User: I want to understand what makes a small binder better against a methyltransferase domain protein from Leptospira.
The target sequence, possibly one domain of the protein, is: MRLFRKIKSEEAPDTLTHLYLNPENSSWGNFGYWKNTADYPTACKTLARLLGERADLKRGLKVLDLGFGCGDQFFVWREEFSVNFTDLIGVNGSSVQVRFAKNLLESRSDTSPELICSPVETAIVSFPYQSFDRILCLDSASFFPIEKNFAGKFFAY
The 64-residue starting binder is: HVRIEFEKGEDVIILTITYPDGTTEYTVFRETDDVGFLKITYTDAEGKTTDAVFTIKNPGIFFQ

This is the structural model for those sequences.
Amino acid sequence: MRLFRKIKSEEAPDTLTHLYLNPENSSWGNFGYWKNTADYPTACKTLARLLGERADLKRGLKVLDLGFGCGDQFFVWREEFSVNFTDLIGVNGSSVQVRFAKNLLESRSDTSPELICSPVETAIVSFPYQSFDRILCLDSASFFPIEKNFAGKFFAY
Amino acid sequence: HVRIEFEKGEDVIILTITYPDGTTEYTVFRETDDVGFLKITYTDAEGKTTDAVFTIKNPGIFFQ
């Protein structure tokens, strides 16, 4: 009878396998920005920082984060761009990742973004986009699954 | 519905964004970049804007 097994090393759900690429206090899972690093968590955090810069994030903005994964990027939005958690709503389709992010936020902060477990496609139609100043998609490969090629004027990966 | 079209320029990829009201904008990626950023701006009837910003892996694949 097995008495204990690490979920991170052997039985992690597919949505948590990226934890293997992180040290103990990090849970990043995106494609990363590798120009100046070979460290996976650093590459992931750099991609988030670049997105925040491109989106001109700043204090006072209402922000929707689509596909937040395990939630590490929320601390980038707050700490590097001064976005208040009470002005953030996050949507993520994986209940495992949402639960992980809730635990992470509870352990590290007195405030939390509102976290919604829903397919991103479904949630978009539920929110009037006028409710937000910024909508962020940090790893958007899953949001360009447009089956049309050049004829449809959208591209899928 | 937002329509996105692309064209190849010299060492760049130009994406033209056409909004439902017919207005256009464009976004430029360097062909050699591993990562790009797409910004789509929605403006309501009162002039209030929402910027949706996406990361794009390997934008050079638009010329494949």
């Amino acid at each position: 009878m097995r008495l204990f097994r690490k979920i991170k090393s052997e039985e992690a759900p597919d949505t948590l396998t990226h934890l293997y690429l992180n040290p103990e206090n990090s849970s990043w899972g995106n494609f990363g920005y590798w120009k100046n690093t070979a460290d996976y968590p650093t590459a992931c955090k750099t991609l988030a920082r670049l997105l925040g810069e491109r989106a001109d994030l700043k204090r006072g903005l209402k922000v929707l984060d689509l596909g937040f994964g395990c939630g590490d990027q929320f601390f980038v939005w707050r700490e590097e761009f001064s976005v208040n958690f009470t002005d953030l709503i996050g949507v993520n389709g994986s209940s495992v990742q949402v639960r992980f992010a809730k635990n992470l936020l509870e352990s590290r902060s007195d405030t939390s973004p509102e976290l919604i477990c829903s397919p991103v496609e479904t949630a978009i139609v539920s929110f009037p986009y006028q409710s937000f100043d910024r909508i962020l998609c940090l790893d958007s490969a899953s949001f360009f699954p447009i089956e049309k090629n050049f004829a449809g004027k959208f591209f899928a990966y | 519905h937002v329509r996105i079209e692309f064209e190849k320029g010299e060492d760049v990829i130009i994406l033209t964004i056409t909004y439902p009201d017919g207005t256009t904008e464009y976004t430029v990626f360097r062909e050699t970049d591993d990562v790009g950023f797409l910004k789509i701006t929605y403006t309501d009837a009162e002039g209030k804007t929402t910027d949706a910003v996406f990361t794009i892996k390997n934008p050079g694949i638009f010329f494949q």
Where does the binder sit, and how is that known?

Advisor: It isn't known from experiment. Both the poses and the verdicts on binding come from a computational model judging predicted interfaces, and nothing here is measured.

In the model, the binder's strand 5 runs beside the target strand around Ile135 and Cys137. Backbone hydrogen bonds from the binder's Asp51, Val53 and Thr55 join the two. On strand 4, the binder's Val35 and Phe37 cover a greasy helical patch at the target's Leu47, Leu50 and Leu51, while Tyr42 reaches the target's Tyr129. The binder's Lys57 lies against the target's Phe31.

User: Ile56 is on strand 5. Does I56L do anything to binding at all?

Advisor: Yes, it is predicted to weaken it greatly, so the starting binder remains the working design. Ile56 only grazes the target's Phe31, Ser140 and Phe144, and the mutant gets no pose the model trusts. Leucine is just as greasy but branches further from the backbone, which may suit this strand less well. The contacts alone don't explain so large a loss.

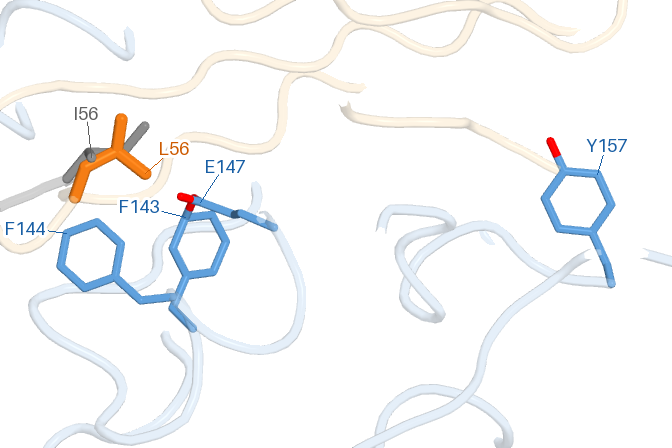
I56L, with the old side chain in gray, the new one in orange and the target's Phe143, Phe144, Glu147 and Tyr157 in blue. Here and below, any dashes link polar atoms that lie close in one sampled model; a bond that most other predictions lack is treated as absent in the text.

User: Gly9 is on strand 1. I would be grateful to learn whether the G9I mutant is expected to keep, gain or lose binding.

Advisor: It is likely to gain binding, and the replacement is carried forward. Neither glycine nor isoleucine steadily touches the target, so any benefit is probably indirect. Glycine is flexible and isoleucine favors strands, so the binder may hold its shape better.

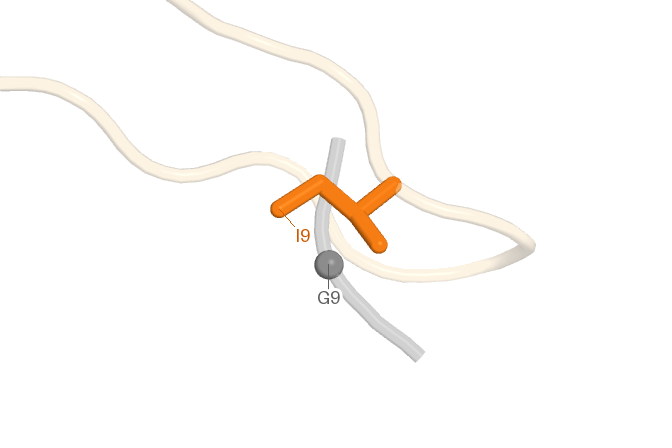
G9I, with the old binder laid onto the new pose; no target residue is close enough to be drawn.

User: True or false: K57R, at the target's Phe31, would cost the binder some of its binding.

Advisor: True, a loss is predicted, and lysine stays. That is surprising up close: Arg57 still lies on the target's Phe31 and adds a side-chain hydrogen bond to the backbone of Gly32 and a salt bridge with Asp139. But the pose shifts. The binder's Val35 leaves Phe31, Leu38 leaves Phe144 and Tyr42 leaves Tyr129, although Thr55 gains side-chain hydrogen bonds to Asp139 and the backbone of Cys137. The losses elsewhere may outweigh the local gains.

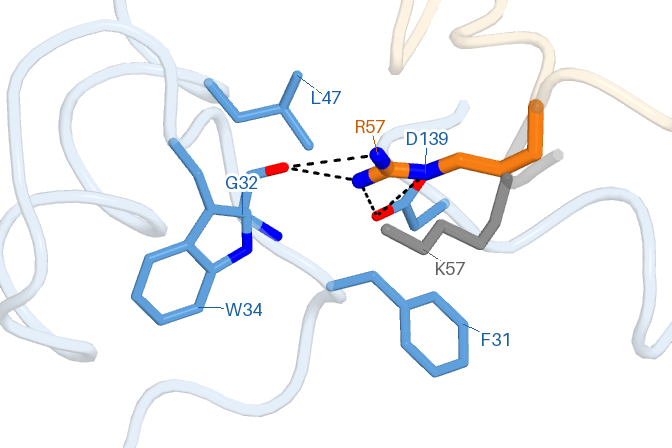
K57R, with the target's Phe31, Gly32, Trp34, Leu47 and Asp139.

User: Phe29 is on strand 3. Does F29Y do anything to binding?

Advisor: Yes, it is predicted to strengthen it, and the working design now carries Tyr29 as well as Ile9. Position 29 has no steady target contact with either residue. Elsewhere, the binder's Tyr42 now rests on the target's Tyr157, while Thr55 loses a backbone hydrogen bond to Ser140. The replacement keeps the ring and adds a polar hydroxyl, but the contacts don't show why that helps.

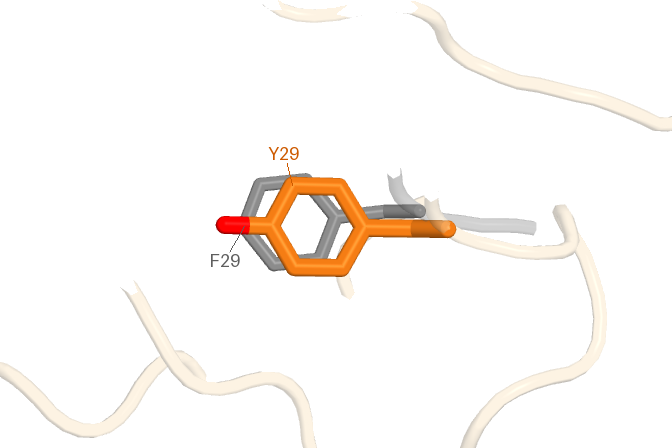
F29Y, with no target residue close enough to be drawn.

User: Arg30 is next door. I would be grateful to learn whether the R30E mutant is expected to keep, gain or lose binding.

Advisor: It is likely to lose a great deal of binding, so Arg30 stays. Arginine makes no steady target contact here, and the mutant has no reliable pose to compare. The replacement turns a positive charge into a negative one, which may upset the binder itself, but the contacts can't confirm that.

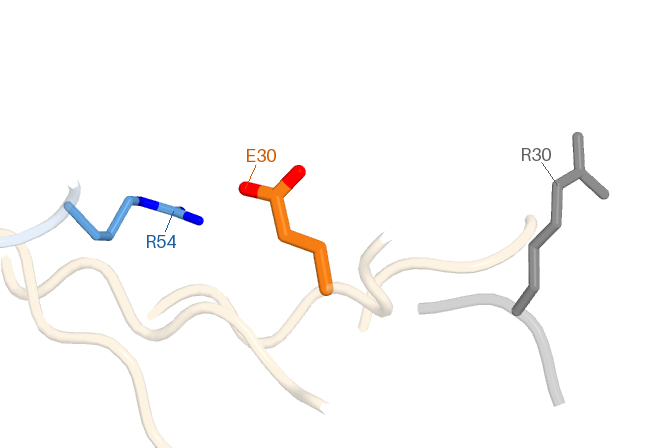
R30E, with the mutant laid onto the earlier design's pose, near the target's Arg54.

User: True or false: Y42K, on strand 4, would cost the binder some of its binding.

Advisor: False; binding is predicted to be about the same. With no gain, the working design keeps Tyr42. The tyrosine rests on the target's Tyr157. Lys42 lies against Tyr129 and Phe155 instead, and its side chain hydrogen-bonds to the backbone of Phe155. Meanwhile the binder's Asp44 leaves the target's Gln130, and Lys48 loses a salt bridge with Asp133. These gains and losses may roughly cancel.

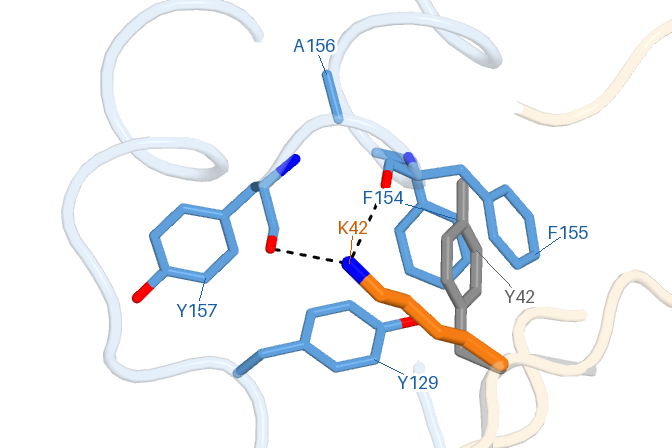
Y42K, with the target's Tyr129, Phe154, Phe155, Ala156 and Tyr157.

User: Phe63 is in the tail loop. Does F63M do anything to binding?

Advisor: Yes, it is predicted to weaken it severely, and Phe63 stays. The phenylalanine has no steady target contact in this pose, and the model can't place the mutant with confidence. Methionine is greasy but has no aromatic ring, so the ring may matter to the tail, though no contact shows how.

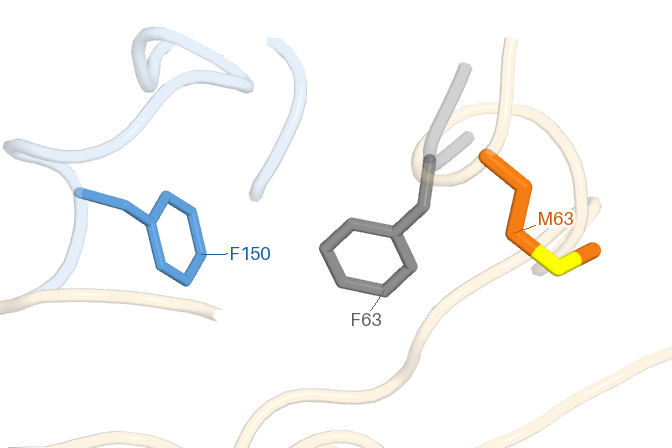
F63M, with the target's Phe150.

User: Ala52 sits mid-strand against the target's Ile135. I would be grateful to learn whether the A52T mutant is expected to keep, gain or lose binding.

Advisor: It is likely to lose much of its binding, so alanine stays. Thr52 still touches Ile135. Elsewhere, the binder's Lys48 gains a side-chain hydrogen bond to the backbone of Gln130, but Tyr42 loses its packing on Tyr157. Threonine's polar hydroxyl may be a poor match for greasy Ile135, yet these modest changes don't account for the size of the drop.

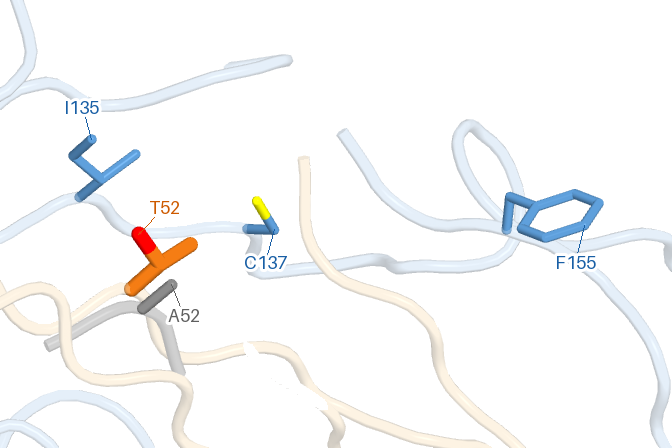
A52T, with the target's Ile135, Cys137 and Phe155.

User: Now four replacements together: Y26E on strand 3, K57R again, and I61K and F62Y in the tail loop. True or false: they would cost the binder some of its binding.

Advisor: False; the set is predicted to gain binding, and all four are carried forward. Arg57 packs on the target's Phe31 and Asp139, forms a salt bridge with Asp139 and hydrogen-bonds through its side chain to the backbone of Gly32. The binder's Thr55 also reaches Asp139, and its Asp51 forms a salt bridge with Arg134.

There are costs. Phe62 had packed on the target's Ala141 and Ile146, whereas Tyr62 only grazes Phe154. Val35 and Thr55 leave Phe31, and Thr55 also leaves Leu51. Positions 26 and 61 have no steady target contact before or after. The added charge pairs may help, but no single replacement can be credited, and K57R did poorly alone in an earlier background.

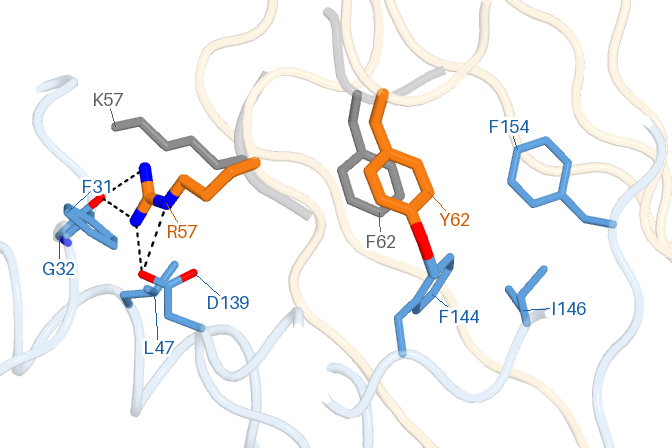
K57R and F62Y from the four-replacement mutant, with the target's Phe31, Gly32, Leu47, Asp139, Phe144, Ile146 and Phe154.

User: Does Y62H do anything to binding in this new working design?

Advisor: Yes, it is predicted to weaken it, so Tyr62 stays. The tyrosine's slight contact with the target's Phe154 disappears, and the pose shifts. The binder's first strand suffers too: Val2 and Ile4 lose backbone hydrogen bonds with Ala156 and Phe154, and Arg3 leaves Phe155. Histidine's smaller, more polar ring may hold the tail less well beside this aromatic stretch.

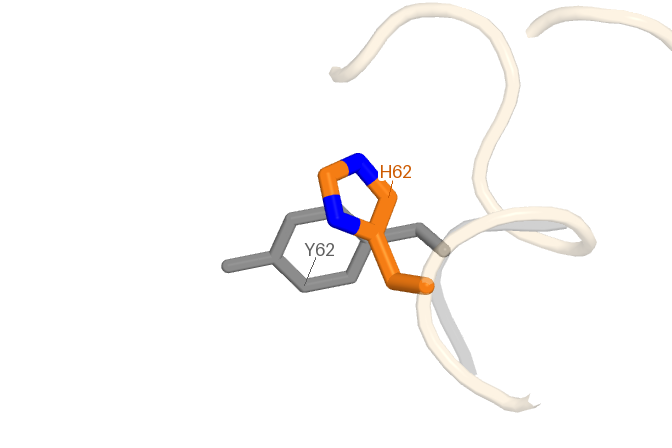
Y62H, with the old binder laid onto the new pose; no target residue is close enough to be drawn.

User: Next, V2T, E5Y and F6E on strand 1, together with F54M on strand 5. I would be grateful to learn whether this mutant is expected to keep, gain or lose binding.

Advisor: It is likely to lose binding, and none of the four is kept. Before the change, the binder's Val2 pairs with the target's Ala156 through the backbone, Glu5 forms a salt bridge with Lys153, and Phe6 packs on Phe154. Afterwards those three positions have no steady target contact, and Arg3 and Ile4 let go as well.

Position 54 stays engaged: phenylalanine touches Cys137 and Phe144, while methionine touches Cys137, Ala141 and Phe150. In the shifted pose, the binder's Glu26 gains a salt bridge with the target's Arg54, and Asp33 gains a hydrogen bond to Tyr33. Losing the first strand's charged and greasy contacts may cost more, but the blame can't be divided among the four.

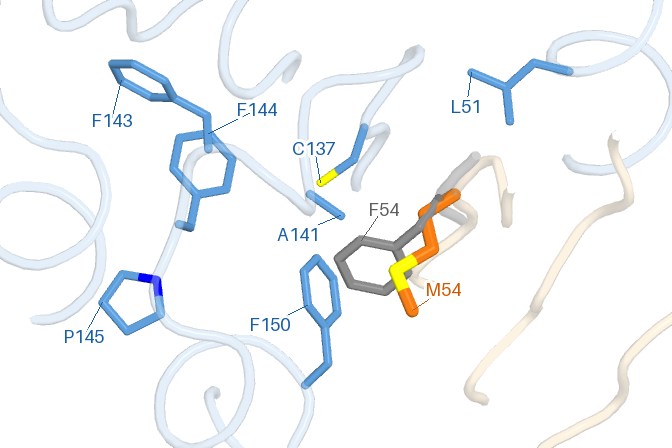
F54M from the four-replacement mutant, with the target's Leu51, Cys137, Ala141, Phe143, Phe144, Pro145 and Phe150.

User: True or false: F63M, tried again in the current working design, would cost the binder some of its binding.

Advisor: True, a loss is predicted, and Phe63 stays. Here the phenylalanine does pack on the target's Phe154, and methionine makes no steady contact. The binder's Val2, Arg3 and Tyr42 also lose their holds on Ala156, Phe155 and Tyr157. New packing by Lys39 on Arg54 and Lys48 on Gln130 doesn't seem to compensate. As before, losing the aromatic ring is a plausible cause.

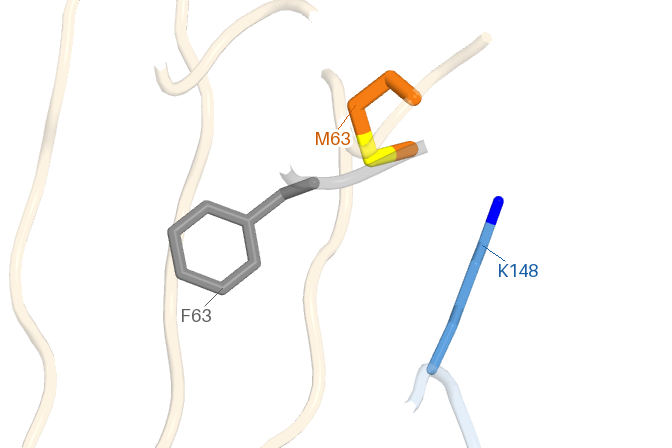
F63M in the later working design, with the old binder laid onto the new pose, near the target's Lys148.

User: Lys48 is at the start of strand 5. Does K48R do anything to binding?

Advisor: Not really; it is predicted to be neutral, and lysine is retained. Lys48 only grazes the target's Ser131 and Asp133, and Arg48 has no steady contact. The positive charge is preserved and little was at stake, which may be why the prediction hardly moves. The binder's Phe54 also picks up packing on Ile146.

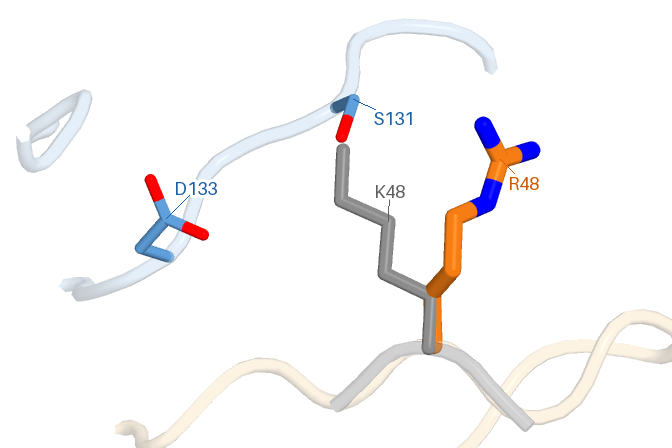
K48R, with the target's Ser131 and Asp133.

User: Thr50 is on the same strand. I would be grateful to learn whether the T50I mutant is expected to keep, gain or lose binding.

Advisor: It is likely to lose binding, so threonine stays. Thr50's side chain hydrogen-bonds to the backbone of the target's Phe132 and packs on Phe132 and Ile135. Ile50 packs on Tyr129 and Ile135 but can't make that side-chain hydrogen bond, a likely part of the cost. The binder's Val2, Arg3 and Ile4 also lose their contacts with Ala156, Phe155 and the backbone of Phe154.

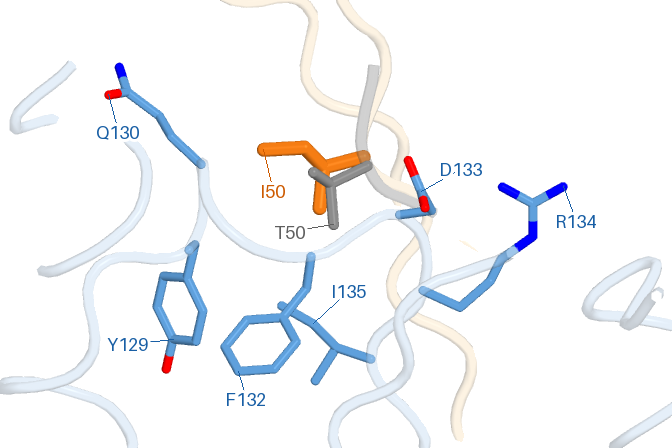
T50I, with the target's Tyr129, Gln130, Phe132, Asp133, Arg134 and Ile135.

User: Back to Ala52, this time with a larger greasy residue. True or false: A52L would cost the binder some of its binding.

Advisor: False; binding is predicted to be retained, though without a gain, so alanine stays. Leu52 packs on the target's Ile135, which alanine only grazes. The binder's Lys48, Asp51 and Phe54 add packing on Gln130, Arg134 and Ile146, while Arg57 loses its packing on Asp139. Leucine is bigger than threonine, so size alone doesn't explain the earlier drop with A52T. A greasy side chain may simply suit this spot better, although the two were tried in different working designs.

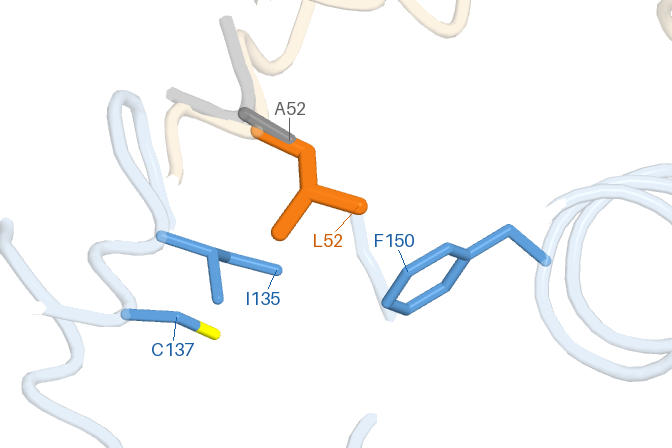
A52L, with the target's Ile135, Cys137 and Phe150.

User: Does Y42K do anything to binding now that the working design has changed?

Advisor: Yes, this time it is predicted to weaken it, so Tyr42 stays. The tyrosine now packs on the target's Tyr157 and its side chain hydrogen-bonds to that residue's backbone. Lys42 packs on Gly152 and Phe155 instead. The pose shifts, and the binder's first strand loses its contacts with Phe154, Phe155 and Ala156, despite a new salt bridge between the binder's Glu26 and the target's Arg54. Lysine lacks the aromatic ring, and there may now be more for it to lose.

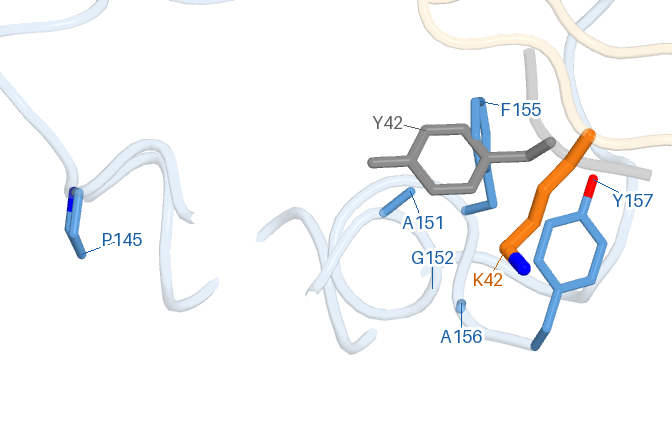
Y42K in the later working design, with the target's Pro145, Ala151, Gly152, Phe155, Ala156 and Tyr157.

User: And Asp51, beside the target's Arg134? I would be grateful to learn whether the D51S mutant is expected to keep, gain or lose binding.

Advisor: It is likely to lose binding, so aspartate stays. Ser51 keeps the backbone hydrogen bonds with the target's Asp133 and Ile135, but without a negative charge it can't form the salt bridge with Arg134. That is a plausible reason for the loss. The first strand's contacts with Phe154, Phe155 and Ala156 go too, while Lys39, Tyr42 and Asp44 gain scattered contacts.

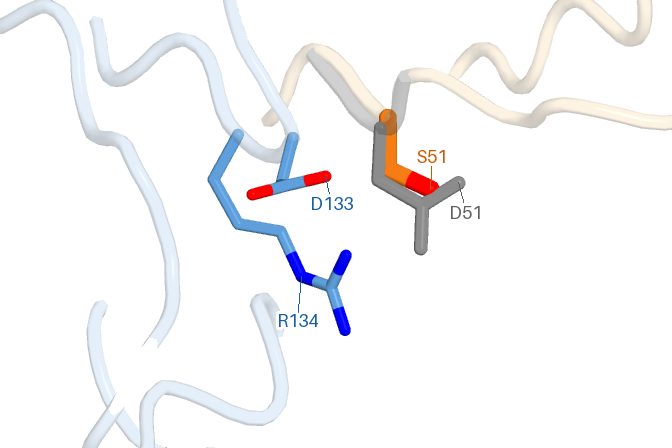
D51S, with the target's Asp133 and Arg134.

User: Which design is the overall best, and what does this target want from a binder?

Advisor: The best is the working design carrying G9I, F29Y, Y26E, K57R, I61K and F62Y, predicted to bind far better than the starting binder.
Its sequence is: HVRIEFEKIEDVIILTITYPDGTTEETVYRETDDVGFLKITYTDAEGKTTDAVFTIRNPGKYFQ

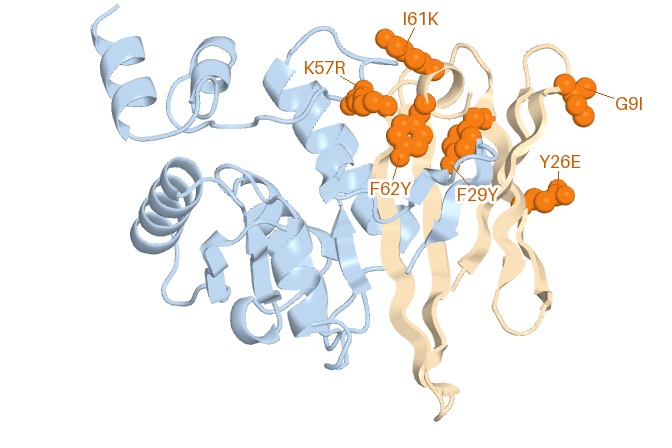
The whole final complex, with the target in pale blue, the binder in pale orange and the side chains that differ from the start as orange spheres.

The predictions favor a binder that holds the target along two edges. On strand 5, backbone pairing by Asp51, Val53 and Thr55 follows the target from Asp133 to Cys137. Side chains add to it: position 50 favors threonine, which can hydrogen-bond, over isoleucine, and position 51 favors a negative charge facing Arg134. Position 52 accepts alanine or leucine but not threonine. On strand 1, Val2 to Phe6 line the target's stretch from Lys153 to Ala156, and several setbacks coincide with losing that edge.

Aromatic residues suit the neighboring spots. Phe63 is favored over methionine in both backgrounds, and Tyr62 over histidine. Tyr42 is favored over lysine in the later design, though the two were level earlier. Val35 and Phe37 cover the greasy helical patch, but neither was varied. Arg57 can pair with Asp139, yet its value seems to depend on its surroundings: it lost alone and appeared in a winning set.

Residues away from the target matter too. Ile9 and Tyr29 are favored without touching it, while changing Arg30 or the barely touching Ile56 was costly. The predictions therefore advise against reversing charge at position 30, removing the charge at 51, or trading the aromatic ring at 63 for a flexible chain. A new local contact is no guarantee of a gain if the pose shifts and contacts are lost elsewhere.